A surface that mixes hydrophobic side chains with amides and charged groups poses a problem of desolvation: a binder has to cover the nonpolar patches while offering a partner to the polar groups it takes out of water. The site studied here, on a DUF2922 domain-containing protein from Clostridium, was such a surface, built from strands, loops and a helical segment. The binder was a nanobody. All structures and outcomes were computed, so each statement about binding is a prediction from a modeled interface, not a measurement.

The target sequence was: MAVKLIMDSGKEYVLSNENITVSDIIDICYEKEEVKDEAGNVMSIIKETNKFFNIDMNTAIHTSHISSIEQL

The starting nanobody was: QVQLVESGGGLVQAGGSLRLSCAASGRTHSTQIMGWFRQAPGKERESVAAIFILVDSTHYADSVKGRFTISRDNSKNTVYLQMNSLKPEDTAVYYCAAKKPSENPNIFDMDYWGQGTQVTVSS

Here is the predicted structure of the unmutated complex.
Amino acid sequence: MAVKLIMDSGKEYVLSNENITVSDIIDICYEKEEVKDEAGNVMSIIKETNKFFNIDMNTAIHTSHISSIEQL
Amino acid sequence: QVQLVESGGGLVQAGGSLRLSCAASGRTHSTQIMGWFRQAPGKERESVAAIFILVDSTHYADSVKGRFTISRDNSKNTVYLQMNSLKPEDTAVYYCAAKKPSENPNIFDMDYWGQGTQVTVSS
Repeated sequence: MAVKLIMDSGKEYVLSNENITVSDIIDICYEKEEVKDEAGNVMSIIKETNKFFNIDMNTAIHTSHISSIEQL
Repeated sequence: QVQLVESGGGLVQAGGSLRLSCAASGRTHSTQIMGWFRQAPGKERESVAAIFILVDSTHYADSVKGRFTISRDNSKNTVYLQMNSLKPEDTAVYYCAAKKPSENPNIFDMDYWGQGTQVTVSS
């Protein structure tokens, strides 16, 4: 079973590729960035990507407007 | 960083067939579109076929519909272009390309490109 995206608008998208997981969508929406503090310690932070991705030929959505991600 | 390597090009007679392969490596996890483009000498590069990974749907240029088929092997991170009923006008360098989420949602504005593989169709 696939993943369902629920948008801030209430529009729903079912991603029909059954190999896609909630984790895959989270990885599209957020990225890990390594930064150094003033002491030189390396740490990882999680940062929103704020990008478009294309569902199909006619549909692109912005990651900032995904309200929920549901494994079906 | 995604690296794309094409293979399968060559010389073939009109009416023949070729199968191109595109092996993707590196950080391929969030790639949402993979596709094939081609460029003949003196012409602009044009889209040939694309596959939308989240929904497993495909799109083709009108000039190749019914003759070319794009497919994907998820287990090998590989995309294929099966080219049948080849014509001399299909002669071009064929490029594999991939798109990740971006600020520009134009599906023809690809983020990663392969080096290209030559396809030559003789009459």

Residues are numbered sequentially along each chain, without an antibody numbering scheme. Target residues are always identified as such, and all others belong to the nanobody. Each variant was made from the running best and compared with it.

Q32→R, in CDR1, left predicted binding essentially unchanged. The glutamine had rested against target F53 and N54 and hydrogen-bonded to the backbone of the latter, whereas arginine lay against target I28. One set of contacts apparently compensated for the other, and the starting design remained the running best.

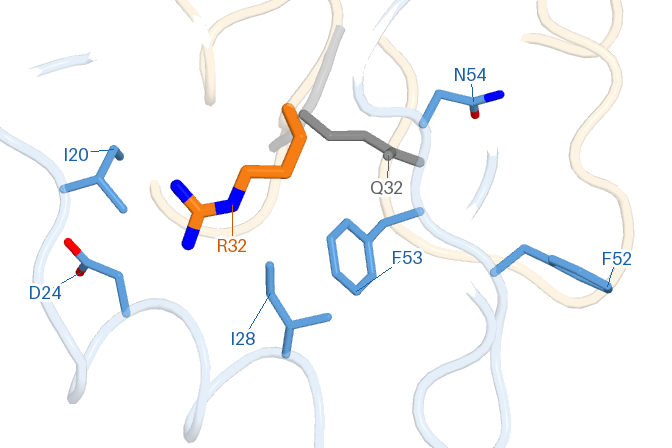
Q32→R near target I28, F53 and N54, with the old side chain in gray, the new one in orange and target residues in blue. Each close-up shows one of several predicted models, with close polar atoms joined by dashes; the text counts only contacts that most of the models share.

I33→Q, also in CDR1, came out ahead in the prediction and became the running best. Isoleucine had pressed against target N54, which glutamine only grazed. Q32 also lost its hold on that residue, and P101 left target I28. These losses did not explain the gain, although an amide may be easier to accommodate than a hydrocarbon beside a polar asparagine.

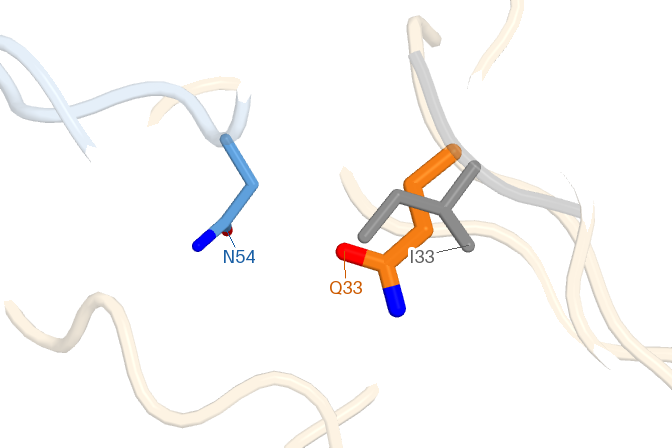
I33→Q beside target N54.

L54→P/S102→Q greatly reduced predicted binding. L54, in CDR2, had nestled among target L15, I20, I28 and F53 while bonding backbone to backbone with target N17. S102, in CDR3, had made a similar bond with target F52. The variant could not be placed reliably, so its contacts were unknown. Proline lacks a backbone NH and might have disrupted CDR2, but either substitution could have been responsible.

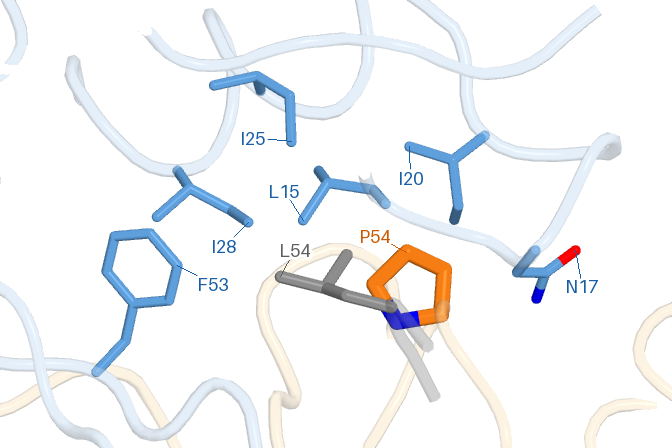
L54→P among target L15, N17, I20, I25, I28 and F53, with the variant laid onto the earlier design's pose.

E103→R, in CDR3, was computed to be unfavorable. Glutamate had only brushed target K51 and F52, and arginine was similarly peripheral, adding a faint contact with target N50. A positive charge near the lysine may have carried a cost in this setting. Q32 regained hydrogen bonds to target N54 without rescuing the variant.

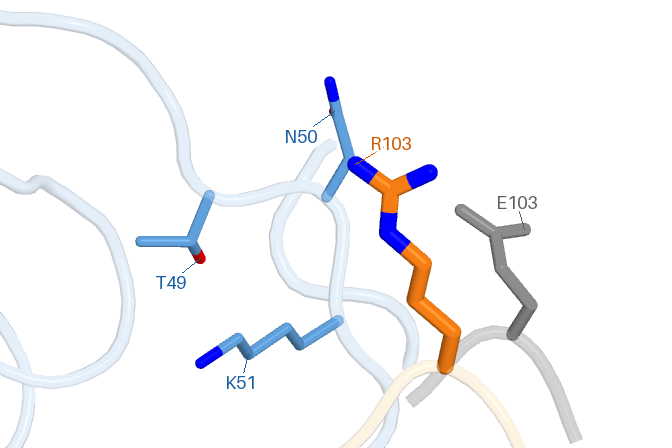
E103→R near target T49, N50 and K51.

The CDR2 pair L54→R/D56→Y came out far behind in the prediction. Arginine abandoned the leucine's hydrophobic cluster for target Y13, I55 and D56, forming a salt bridge with the aspartate and hydrogen bonds to target T59 and the target I55 backbone. Tyrosine found no stable partner in place of target N17, and V55 lost its bond to target S16. The new polar contacts seemed a poor exchange for the original seating of the loop.

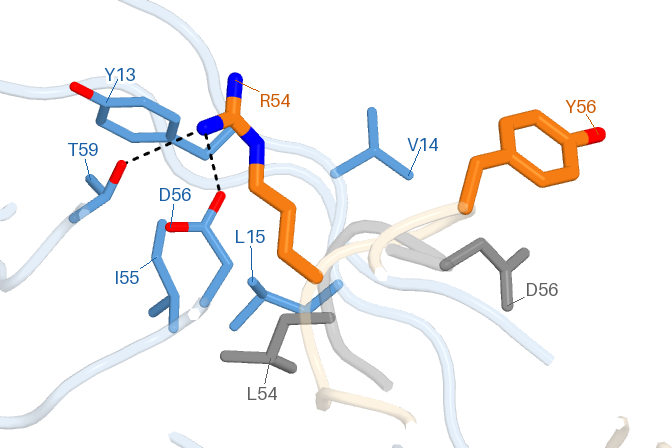
L54→R/D56→Y near target Y13, L15, I55, D56 and T59, with the old binder laid onto the new pose.

With H59→L, predicted binding stayed about level, and the histidine was kept. Both side chains leaned on target M57, suggesting that this CDR2 contact did not depend on the imidazole ring.

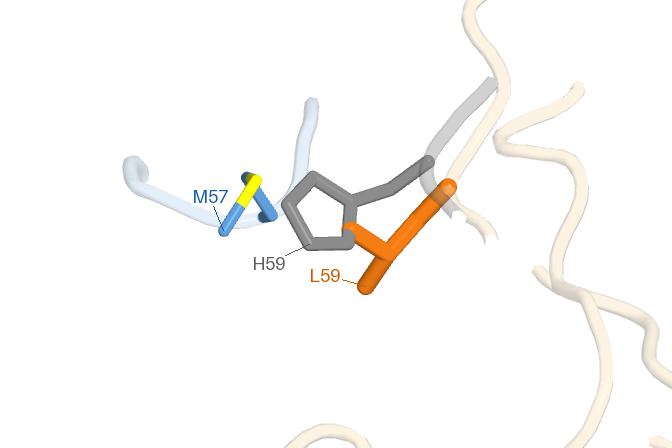
H59→L beside target M57.

R27→K/P105→D reduced predicted binding. In CDR1, a marginal contact with target K32 disappeared. In CDR3, proline had lain against target F52 and made a backbone hydrogen bond to target N54, and aspartate kept neither interaction. The larger loss of contact was at position 105, though the two effects were not separated.

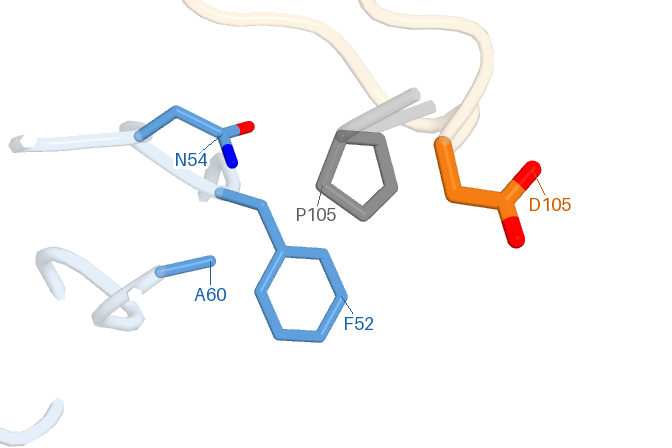
P105→D near target F52, N54 and A60.

I53→A, in CDR2, fell behind in the prediction. Its backbone hydrogen bond to target N17 survived, so the contacts offered no explanation. The larger, branched isoleucine may have helped support the loop.

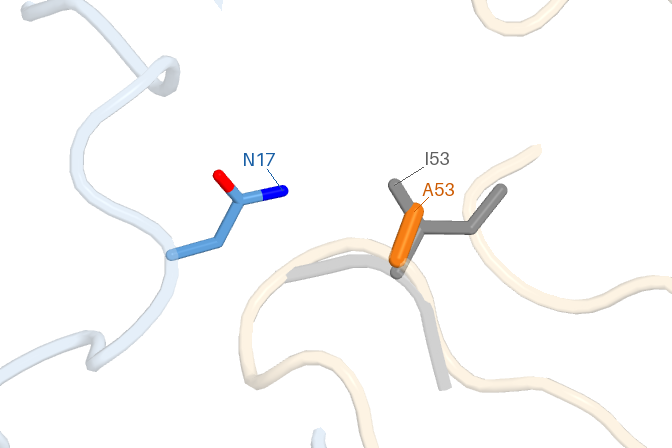
I53→A beside target N17.

F52→S/I107→R was computed to be strongly unfavorable. The CDR2 phenylalanine had covered target N54 through M57, whereas serine touched target D56 and bonded to the target I55 backbone. In CDR3, arginine retained the isoleucine's contact with target M57 and hydrogen-bonded to that residue's backbone and to target N58, but left target N54. L54 also withdrew from target L15 and I28. Added hydrogen bonds apparently could not replace the lost nonpolar surface.

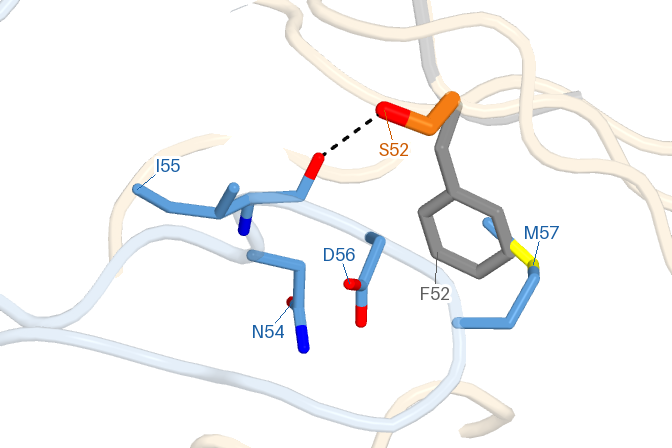
F52→S beside target N54, I55, D56 and M57.

S57→R, in CDR2, made no appreciable difference to predicted binding and was not retained. Serine had scarcely reached target D56, while arginine formed a salt bridge with it. The cost of desolvating the two charges may have canceled their attraction.

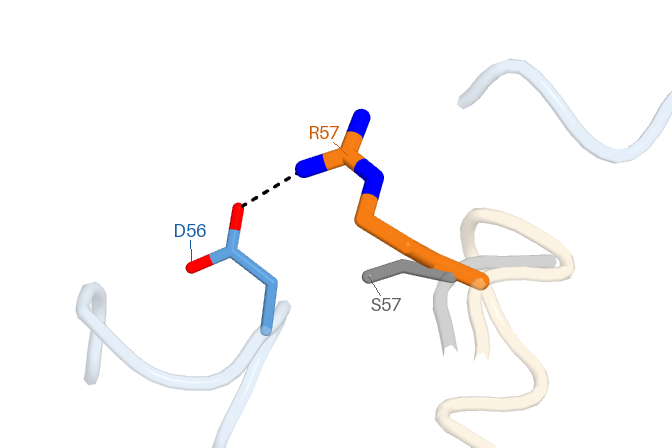
S57→R beside target D56.

Predicted binding was reduced by D56→S/I107→L. The aspartate's contact with target N17 dwindled to a light touch on target S16 and N17, while leucine met target N54 and M57 as isoleucine had. Weaker contact at position 56 was a plausible cause, but the altered branching at 107 could also have mattered.

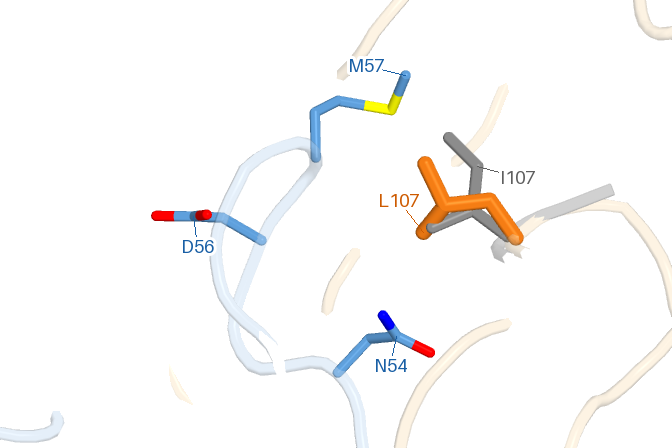
I107→L near target N54, D56 and M57.

S102→G came out behind in the prediction. The backbone bond to target F52 persisted and Q32 re-engaged target N54, but L54 lost target L15 and I28. Glycine may have loosened CDR3 enough to shift the fit elsewhere.

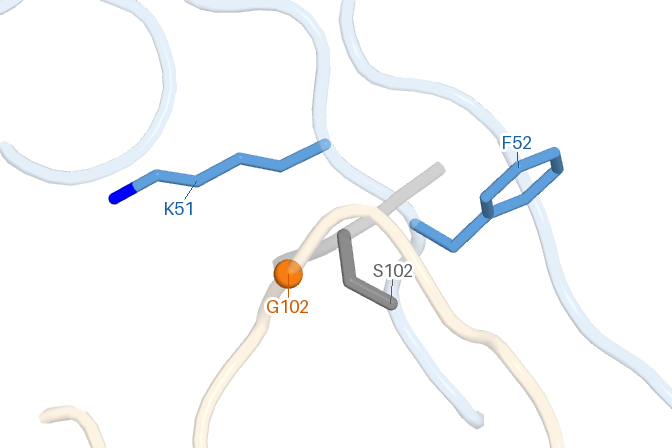
S102→G near target K51 and F52.

P105→F was also computed to be unfavorable. Phenylalanine preserved the contact with target F52 and the backbone bond to target N54, and extended to target A60, while E103 gained a salt bridge with target K51. The contacts did not account for the decline. As with aspartate at this position, losing proline's constraint on the backbone may have been costly.

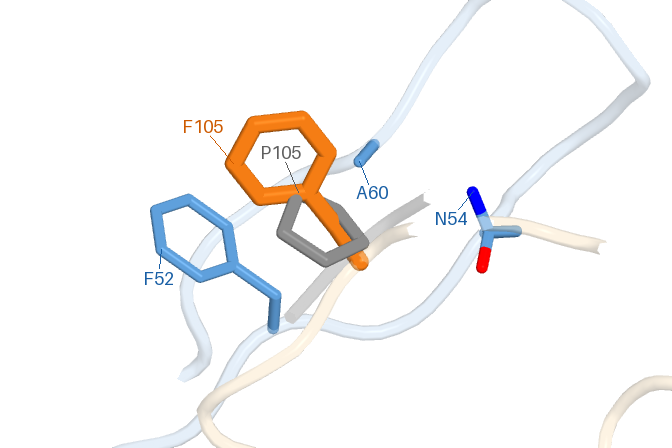
P105→F near target F52, N54 and A60.

F52→T/S102→R sharply reduced predicted binding. Threonine still met target I55, D56 and M57 but missed target N54, and arginine kept the backbone bond to target F52. Elsewhere, P105 lost its bond to target N54, L54 left target I28, and D56 left target N17. Shrinking one side chain while enlarging the other appeared to disturb both loops.

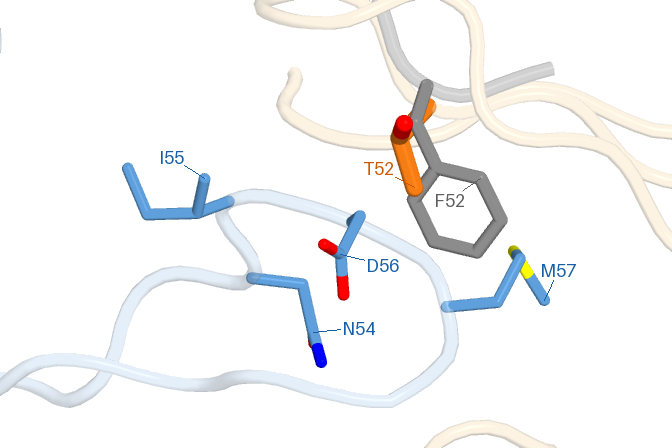
F52→T beside target N54, I55, D56 and M57.

S102→L, tested alone, came out far behind in the prediction. The backbone bond to target F52 again held, but that from P105 to target N54 was lost, and a new bond from framework R72 to target N17 did not compensate. Together with the glutamine, arginine and glycine variants, this suggested that position 102 needed a small side chain without the flexibility of glycine.

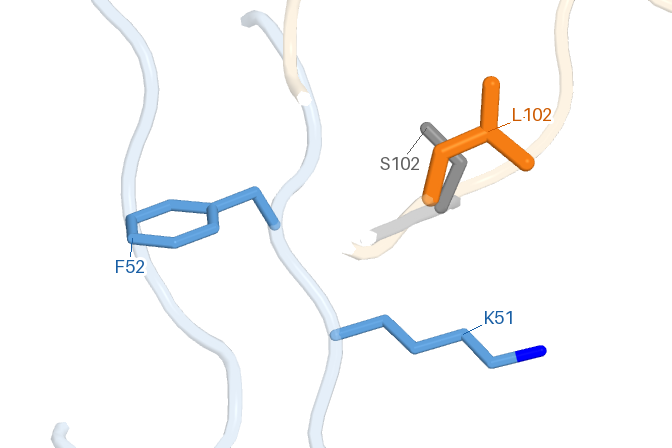
S102→L near target K51 and F52.

Q32→N/V55→T improved predicted binding, and both substitutions joined Q33 in the running best. Asparagine settled against target F53, where glutamine had by then only skimmed target I28. In CDR2, threonine preserved the valine's contacts with target L15 and I55 and its backbone bond to target S16, and added a hydrogen bond to the target I55 backbone. Threonine is nearly the same shape as valine, so it could plausibly supply a hydroxyl without spoiling the fit. L54, S57 and E103 also gained contacts with target I25, D56 and K51, respectively. Neither substitution could be credited individually.

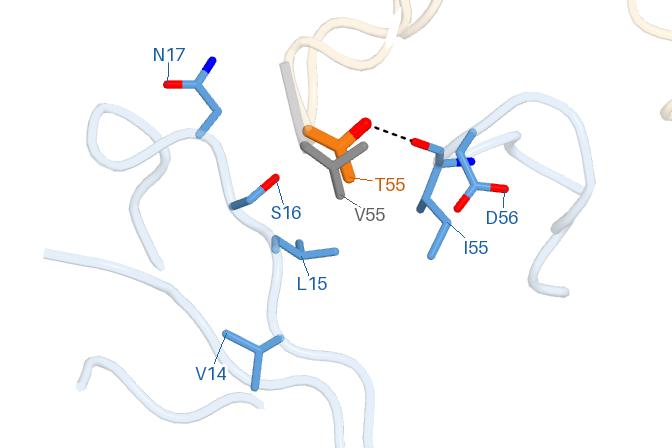
V55→T among target V14, L15, S16, N17, I55 and D56.

F52→S/I107→K was computed to be highly unfavorable. Serine again traded broad aromatic coverage for contact with target D56 and a bond to the target I55 backbone. Lysine bonded to the target M57 backbone but lost the isoleucine's close fit against that residue. L54 pulled away from target L15, I25 and I28, suggesting that these substitutions together unseated the neighboring hydrophobic contacts.

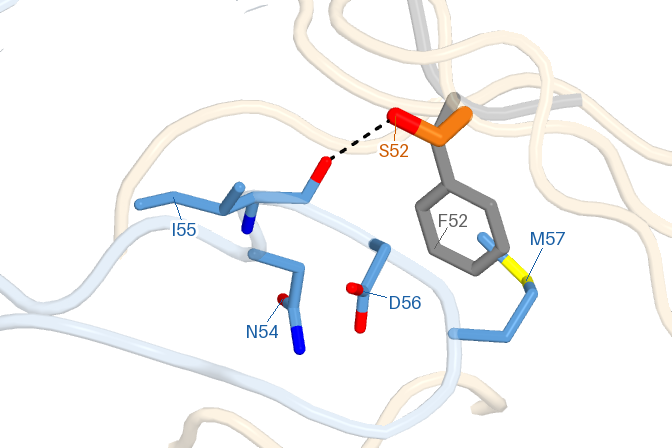
F52→S beside target N54, I55, D56 and M57.

With L54→V/K99→L, predicted binding fell steeply. Valine kept target L15, F53 and the backbone bond to target N17, and met target I55, but no longer reached target I20, I25 or I28. Position 99, in CDR3, only grazed target N54 with either side chain, while P105 lost its bond there. The shorter reach of valine was a likely contributor, although it was not isolated.

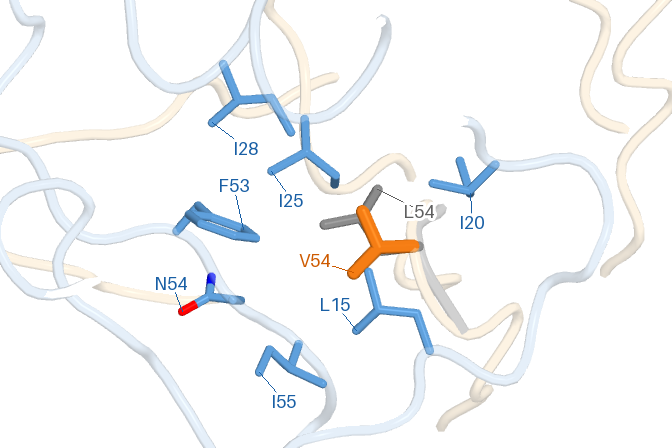
L54→V among target L15, I20, I25, I28, F53, N54 and I55.

E103→R, repeated on the newer running best, left predicted binding about the same and was not kept. The glutamate's contact with target K51 gave way to slight contacts with target K51 and F52, and P101 moved from target T49 to target I28. Any penalty for this charge reversal therefore seemed to depend on the surrounding design.

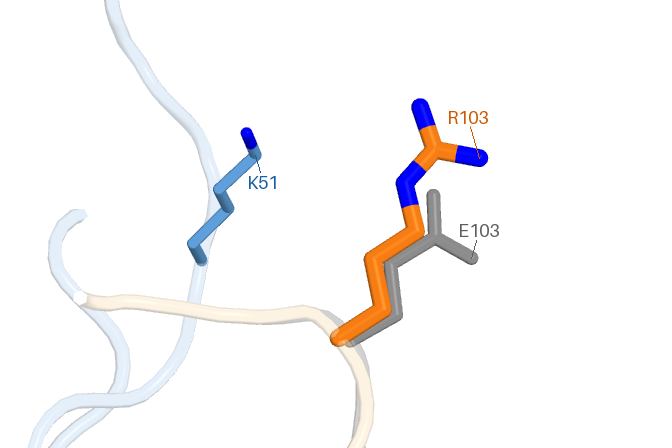
E103→R beside target K51.

The best design overall carried Q32→N/I33→Q/V55→T. It came out far ahead of the starting nanobody in the prediction, with a confidently modeled interface.

Its sequence was: QVQLVESGGGLVQAGGSLRLSCAASGRTHSTNQMGWFRQAPGKERESVAAIFILTDSTHYADSVKGRFTISRDNSKNTVYLQMNSLKPEDTAVYYCAAKKPSENPNIFDMDYWGQGTQVTVSS

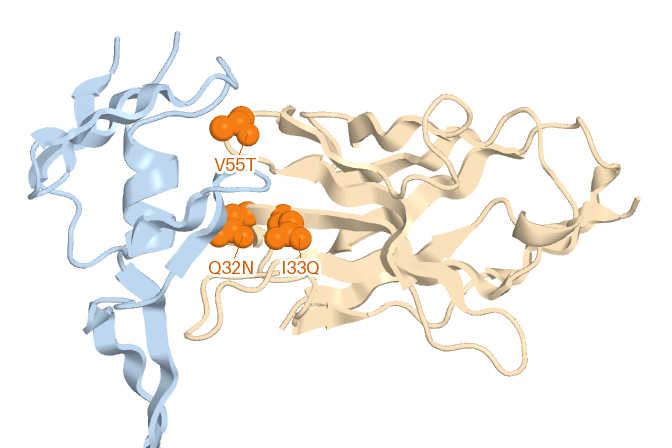
The final complex, with the target in pale blue, the nanobody in pale orange and side chains that differ from the start as orange spheres.

Against this target, the predictions favored an interface carried by CDR2 and supported by CDR3. In CDR2, they favored leucine at 54 to reach target L15, I20, I25, I28 and F53, an aromatic ring at 52 across target N54 through M57, and isoleucine over alanine at 53. Threonine at 55, bonded to the target backbone, was favored in combination with asparagine at 32, and glutamine was preferred to isoleucine at 33. In CDR3, the preferred residues were a small serine at 102, proline at 105 and isoleucine at 107 against target M57, while positions 57 and 59 in CDR2 tolerated the replacements tried. The predictions argued against bulk or glycine at 102, against replacing P105, and against variants that shrank F52 or L54 or traded nonpolar contact for charge. An added salt bridge or hydrogen bond was not in itself enough to improve predicted binding.